Designing a nanobody against AAEL012067-PA

The target is AAEL012067-PA from Stegomyia.

Target sequence: MSRLIQVTALECYECFGVNECNGEQKDHTVQCEDTIAQAVFGQISSLFYPTLQDSLVRNGKFQCSSFRFTRQGEVNASILIRGCMFETREELCRIQASPANFGVLNCHACRSNRCNGSAAFGWNVLLVMASLVASLWMAK

Starting nanobody, numbered sequentially along the chain: EVQLVESGGGLVQTGDSLRLSCAASGSTFNIFMMAWFRQAPGKQRELVARVLSNGSTRYADFAKVRFTISRDTAKQTVYLQMSSLRPEDTAVYYCAVIAFLLEYWGQGTQVTVSS

This is the structural model for those sequences.
């Protein structure tokens, strides 16, 4: 008799491209497994992270990721990718991306269910604003 | 630069089937994703289905039963088989691909389903 009660795969948002990631269907999620993470890894490593393979930890555990590429001089992203990624020895977003990609690659990674949504960057702004307000009150 | 040519649209009756095709050319690298989107008059563009280079697919809820996406990697062509068509499927259907972190779009093909 098998028991699967305590096994829950990490659940991440998954989308590929600006229209899927920003559209009405942006809330699609997947449970992470090797094949799903391999798709994101293959796309991102070939263009931005030539050494990422060396940092992977293939132990059946995953993280959620979000990548935004914006071309030089533009404000809107040319591509968005959200999905599962393999675990990494270093923090994924601290691994150096290739500067030869003529734009900016923004990276976000996290380890709780559905943590890689579009709102993930907004909490940092709220923390900064709260700190600024507190500082102003104390300066009185 | 990737160029996309859609074909297979047209006027059909409720209950008919239709197969859309989209051929991609001009890429010297593998195409990561091929997809179909649609846009009905007065509505926002929505995903119908997409297929990744590893064969993984996703369908919108309205498409899961009636539509099938497939790709022919040798021809770099994506297909959408549409069955049991309904008037609410009337839209311009767009082919989209992702190569090199860029999205490319076709000009769209009209599908009209009459009562």
């Amino acid at each position: 008799m098998s028991r699967l009660i305590q096994v829950t795969a990490l659940e991440c948002y998954e989308c590929f491209g600006v229209n899927e990631c920003n559209g009405e269907q942006k809330d699609h999620t997947v449970q992470c497994e090797d094949t799903i993470a391999q798709a994101v890894f293959g796309q991102i490593s070939s263009l931005f992270y030539p050494t990422l393979q060396d940092s992977l930890v293939r132990n059946g555990k995953f993280q959620c990721s979000s990548f935004r590429f914006t071309r030089q001089g533009e404000v809107n992203a040319s591509i968005l990718i959200r999905g599962c990624m393999f675990e990494t020895r270093e923090e994924l977003c601290r691994i150096q991306a290739s500067p030869a990609n003529f734009g900016v690659l923004n990276c976000h990674a996290c380890r709780s269910n559905r943590c890689n949504g579009s709102a993930a960057f907004g909490w940092n702004v709220l923390l900064v604003m709260a700190s600024l307000v507190a500082s102003l009150w104390m300066a009185k | 630069e990737v160029q996309l040519v859609e074909s297979g649209g047209g006027l059909v009756q409720t209950g008919d089937s239709l197969r859309l095709s989209c051929a991609a050319s001009g890429s010297t690298f593998n195409i990561f994703m091929m997809a179909w989107f649609r846009q009905a008059p007065g509505k926002q563009r929505e995903l119908v289905a997409r297929v990744l280079s590893n064969g993984s697919t996703r369908y919108a809820d309205f498409a899961k039963v009636r539509f099938t996406i497939s790709r022919d990697t040798a021809k770099q062509t994506v297909y959408l088989q549409m069955s049991s068509l309904r008037p609410e499927d009337t839209a311009v259907y767009y082919c989209a691909v992702i190569a090199f972190l860029l999205e490319y779009w076709g000009q769209g093909t009209q599908v009209t389903v009459s009562s």

All structures and outcomes here are computed predictions, and no binding was measured.

1. Problem: Does Phe100→Ile in CDR3 improve predicted binding, or is it a liability? Solution: Neither; it is neutral. Phe100 only grazes target Gln43 and Leu47, and isoleucine grazes just the leucine, so little seems to be at stake. The starting sequence remains the working design.

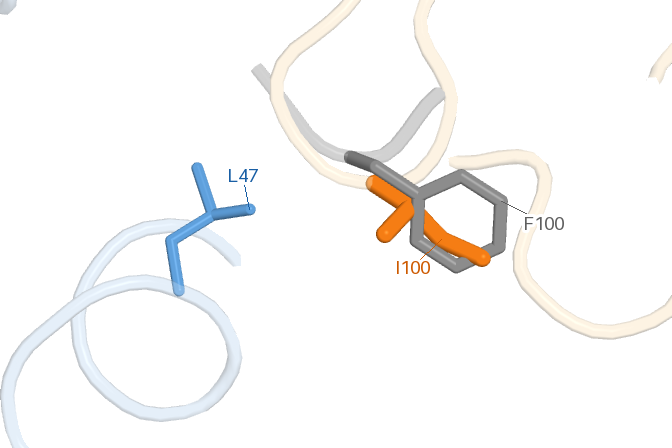
Phe100→Ile near target Leu47, with the old side chain gray, the new one orange and target residues blue. Each close-up shows one of several predicted models, with close polar atoms joined by dashes; a bond that most other predictions lack is treated as absent in the text.

2. Problem: How is predicted binding affected by Arg58→Thr (CDR2) + Phe100→Trp? Solution: It isn't, really, and neither mutation is kept. Thr58 still rests against target His28 but lacks arginine's salt bridge to Glu20 and hydrogen bond to the Gln25 backbone. Trp100 only brushes target Leu47. Binder Leu101 leaves target Phe69, while binder Leu47 gains packing on target Gln25 and binder Glu103 a hydrogen bond to Asn19. Gains and losses may cancel.

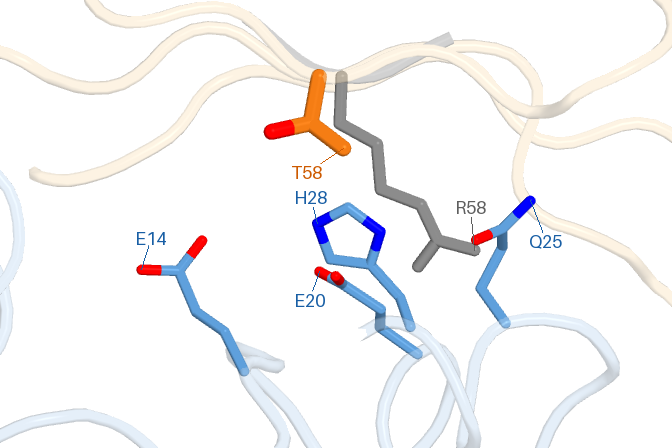
Arg58→Thr with target Glu14, Glu20, Gln25 and His28.

3. Problem: If the binder carried Glu103→Gln in CDR3, would its predicted binding get stronger? Solution: No, it would weaken greatly, so Glu103 stays. Glutamate lies against target Gly17 and Val18 and hydrogen-bonds to the Val18 backbone. Glutamine only skims this patch, perhaps because a neutral amide accepts that bond less well than a carboxylate. Binder Leu47 also loses its backbone hydrogen bond to target Gln25, although binder Arg58 gains one to the Glu14 backbone.

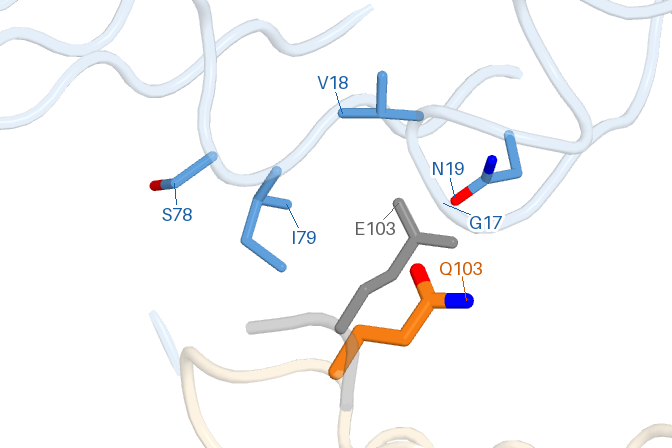
Glu103→Gln with target Gly17, Val18, Asn19, Ser78 and Ile79.

4. Problem: What happens to predicted binding in the Leu52→Ser variant? Solution: It likely stays put, and serine is not adopted. Leu52, in CDR2, packs against target Phe16, whereas the smaller serine hardly reaches target Ala39. Binder Phe32 trades target Phe16 for Ser46, and binder Glu103 loses its packing on Val18. Leucine's hydrophobic contact appears dispensable.

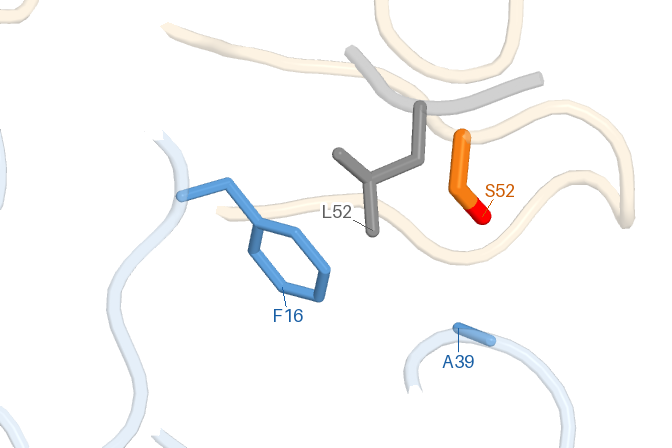
Leu52→Ser with target Phe16 and Ala39.

5. Problem: After Glu103→Asp, is the binder predicted to attach better than before? Solution: No, it attaches far less well in the model, and the mutation is dropped. Aspartate keeps the charge but is one carbon shorter. It loses the hydrogen bond to the target's Val18 backbone and only grazes Val18 and Asn19. Taken with the glutamine result, this suggests that both reach and charge matter.

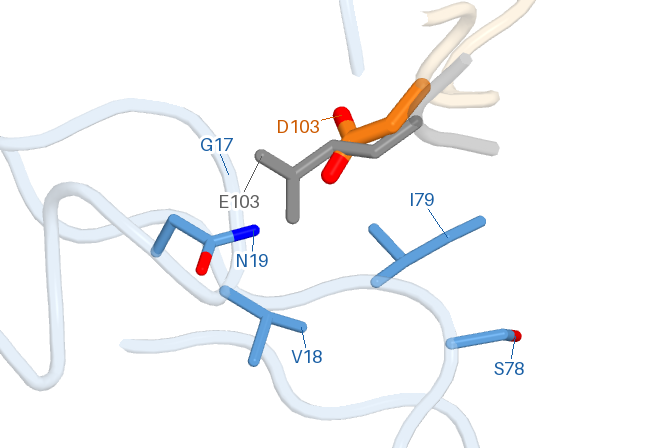
Glu103→Asp with target Gly17, Val18, Asn19, Ser78 and Ile79.

6. Problem: Does Phe32→Lys (CDR1) + Leu101→Pro (CDR3) help or hurt predicted binding? Solution: Neither, so the working design is unchanged. Phe32 packs on target Phe16 and Gln43; Lys32 instead meets Ser46 and hydrogen-bonds through its backbone to Gln43. Pro101 gives up leucine's hydrophobic contacts with target Leu47, Phe48, Phe69 and Ile79 for a backbone hydrogen bond to Ser78. Binder Glu103 loses its packing on Val18, but binder Phe100 now reaches Phe69 and Phe37 reaches Glu20, which may compensate.

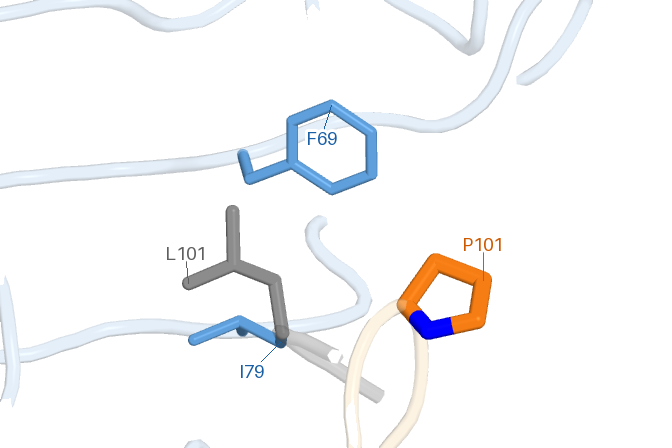
Leu101→Pro with target Phe69 and Ile79, the old binder laid onto the new pose.

7. Problem: How is predicted binding affected by Glu103→Arg? Solution: Very negatively, and glutamate is retained. The model finds no reliable placement for the binder, so there are no new contacts to compare. A long, positive hydrogen-bond donor is presumably a poor substitute for the carboxylate at the target's Val18 backbone.

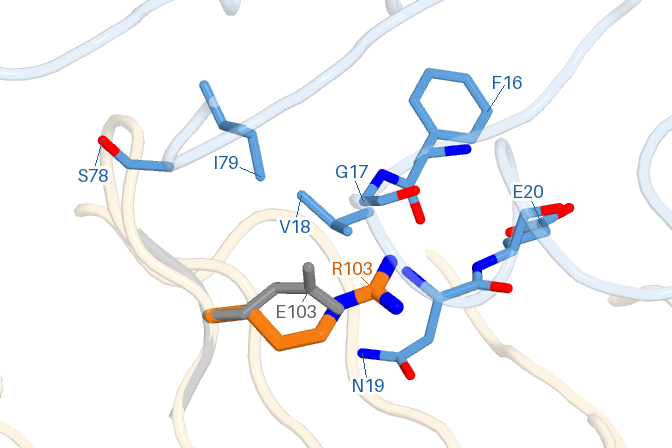
Glu103→Arg with target Phe16 through Glu20, Ser78 and Ile79, the variant laid onto the earlier design's pose.

8. Problem: If the binder carried Leu52→Asn, would its predicted binding get stronger? Solution: Yes, it would, and this becomes the working design. Asparagine, polar but close to leucine in size, keeps the contact with target Phe16 and adds Ala39. Neighboring binder Asn54 gains a hydrogen bond to the target's Thr35 backbone. Binder Phe32 moves from target Phe16 to Ser46 and Leu47, and binder Glu103 loses its packing on Val18. The benefit may come from CDR2 settling against the target's helix.

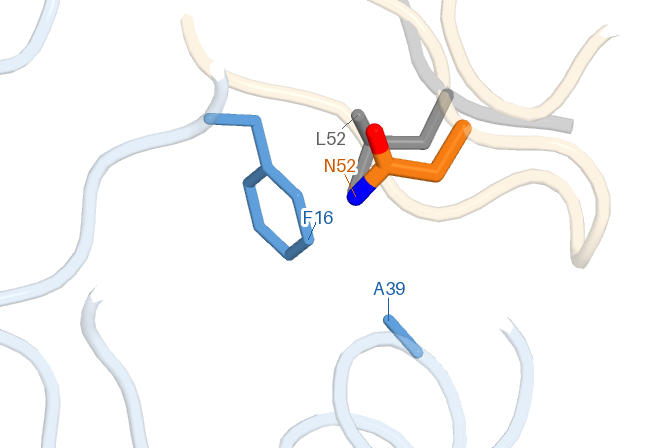
Leu52→Asn with target Phe16 and Ala39.

9. Problem: What happens to predicted binding in the Ser53→Tyr variant? Solution: It likely goes up, and Tyr53 joins Asn52 in the working design. Serine at this CDR2 position makes no lasting contact. Tyrosine lies against target Ala39 and Gly42 and hydrogen-bonds to both the side chain and backbone of Gln38. These small alanine and glycine residues plausibly leave room on the helix for a larger side chain.

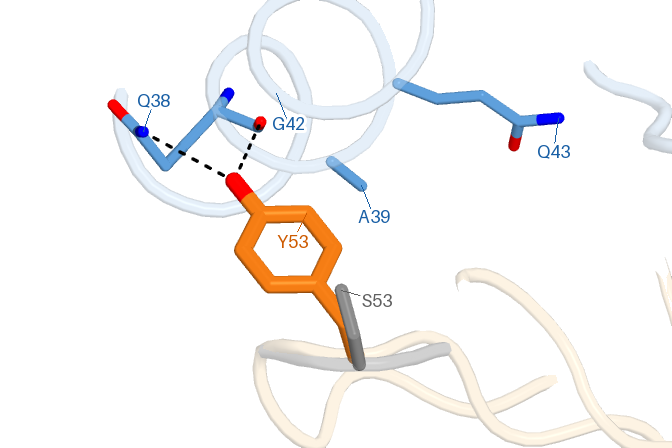
Ser53→Tyr with target Gln38, Ala39, Gly42 and Gln43.

10. Problem: After Asn52→Arg, is the binder predicted to attach better than before? Solution: No, it is expected to attach far less well, so Asn52 stays. Asparagine fits against target Phe16 and Ala39, but arginine yields no trustworthy pose. Since leucine and serine are also tolerated, arginine's length or charge is the probable obstacle.

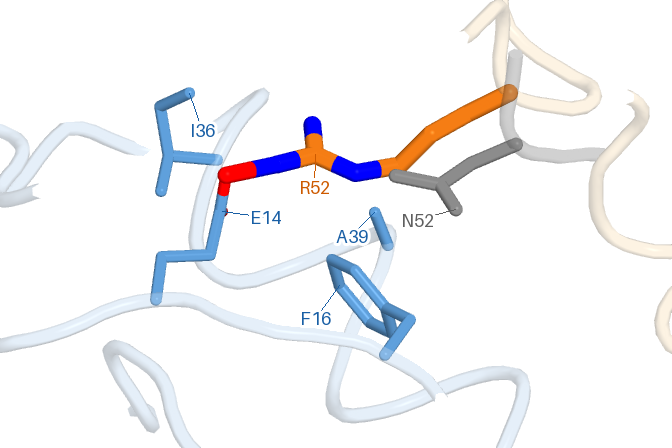
Asn52→Arg with target Glu14, Phe16, Ile36 and Ala39.

11. Problem: Does Phe32→Asn improve predicted binding, or is it a liability? Solution: It is a liability, and Phe32 is kept. The ring's packing on target Gln43 and Ser46 gives way to a hydrogen bond with Ser46. Lysine, which also packs on Ser46, was tolerated alongside Pro101, so the loss may reflect side-chain reach more than aromatic character.

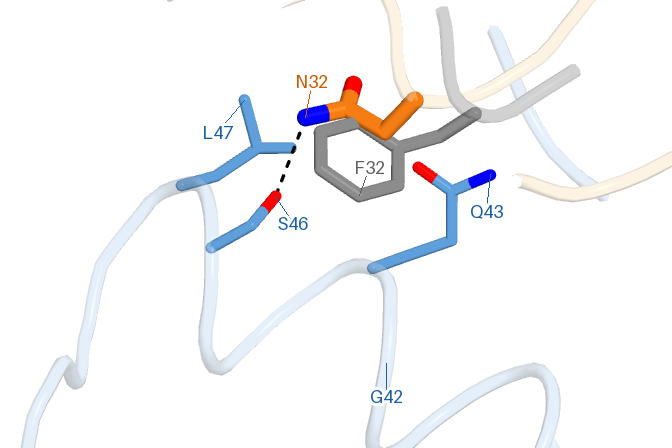
Phe32→Asn with target Gly42, Gln43, Ser46 and Leu47.

12. Problem: How is predicted binding affected by Arg50→Ser (CDR2) + Ile98→Arg (CDR3)? Solution: Very negatively; both are discarded. Arg50 forms salt bridges with target Glu14 and Glu20, and both it and Ile98 pack on target Phe16. The variant cannot be placed with confidence. Removing the salt bridges, putting a charge against Phe16, or both could be responsible.

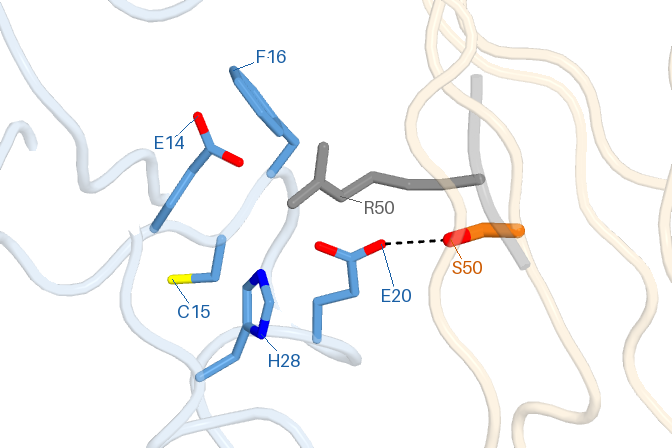
Arg50→Ser with target Glu14, Cys15, Phe16, Glu20 and His28.

13. Problem: If the binder carried Glu103→Pro, would its predicted binding get stronger? Solution: No, it would weaken sharply, and Glu103 remains. No dependable pose emerges. Proline's side chain cannot supply glutamate's hydrogen bond to the target's Val18 backbone, and its ring may also distort CDR3.

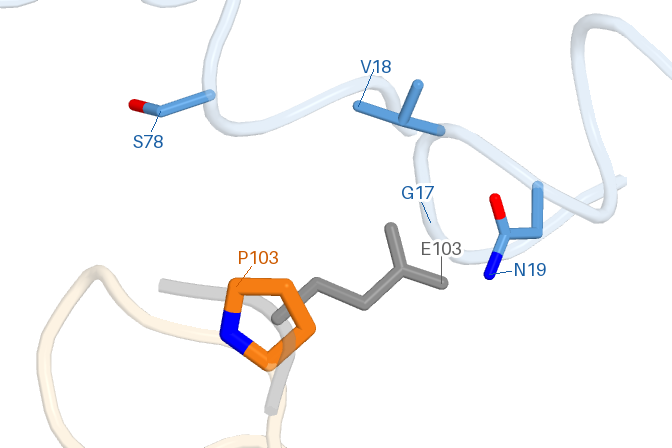
Glu103→Pro with target Gly17, Val18, Asn19 and Ser78.

14. Problem: What happens to predicted binding in the Phe100→Gly + Leu102→Asp variant? Solution: It likely goes up, and both CDR3 mutations enter the working design. Leu102 merely packs against target Arg71, whereas aspartate forms a salt bridge with it. Gly100, like phenylalanine, only grazes target Leu47 and Ile79, while binder Leu101 gains packing on that leucine. The charge pair is an appealing explanation, but glycine's flexibility could contribute, and neither mutation is tested alone.

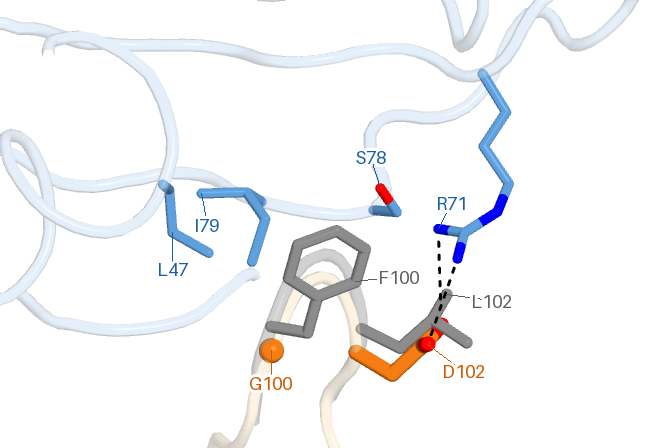
Phe100→Gly + Leu102→Asp with target Leu47, Arg71, Ser78 and Ile79.

15. Problem: After Tyr53→Arg, is the binder predicted to attach better than before? Solution: No, about as before, and Tyr53 is kept. Arginine loses the hydrogen bonds to target Gln38 and the packing along the helix, and only brushes Gly42. The contacts do not explain why this costs so little, which cautions against treating tyrosine's particular bonds as essential.

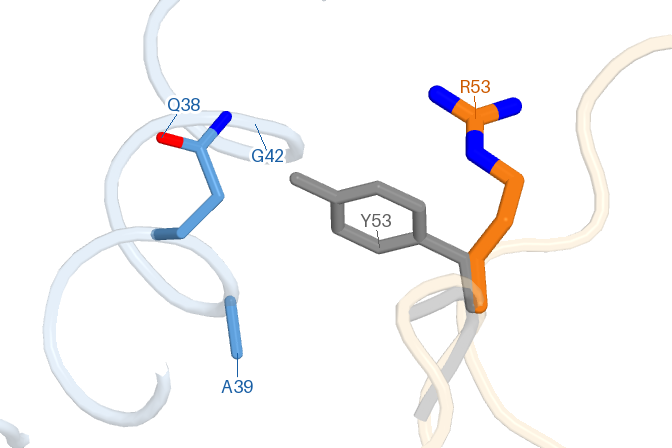
Tyr53→Arg with target Gln38, Ala39 and Gly42.

The best design carries Leu52→Asn + Ser53→Tyr + Phe100→Gly + Leu102→Asp. It is predicted to bind far better than the start, with a confidently modelled interface.

Final sequence: EVQLVESGGGLVQTGDSLRLSCAASGSTFNIFMMAWFRQAPGKQRELVARVNYNGSTRYADFAKVRFTISRDTAKQTVYLQMSSLRPEDTAVYYCAVIAGLDEYWGQGTQVTVSS

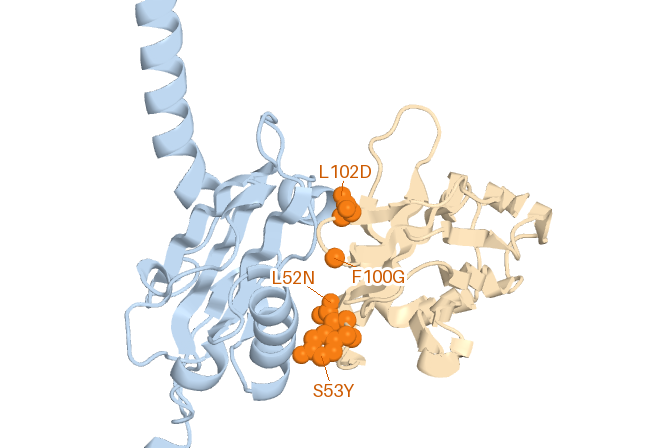
The final complex, with the target pale blue, the binder pale orange and the side chains that differ from the start as orange spheres.

For this target, the predictions favor glutamate at binder position 103, reaching the target's Val18 backbone; glutamine, aspartate, arginine and proline all fare far worse. They favor keeping Arg50 between target Glu14 and Glu20 and Ile98 against Phe16, although these two are only tested together. Binder Met33 also covers Phe16, and framework Phe37 and Trp105 rest on target Asn19, but these positions go untested.

Along the target's helical surface, the predictions favor a medium-sized, neutral asparagine at binder position 52, a large side chain such as tyrosine at 53, and phenylalanine at 32. Avoid arginine at 52 and asparagine at 32. In CDR3, they favor aspartate at 102 opposite target Arg71, together with glycine at 100, where extra bulk brings no evident benefit. Binder Arg58, paired with target Glu20, and Leu101, against target Leu47, Phe48 and Phe69, suit their surroundings, though each can be replaced in a double mutant with little predicted change.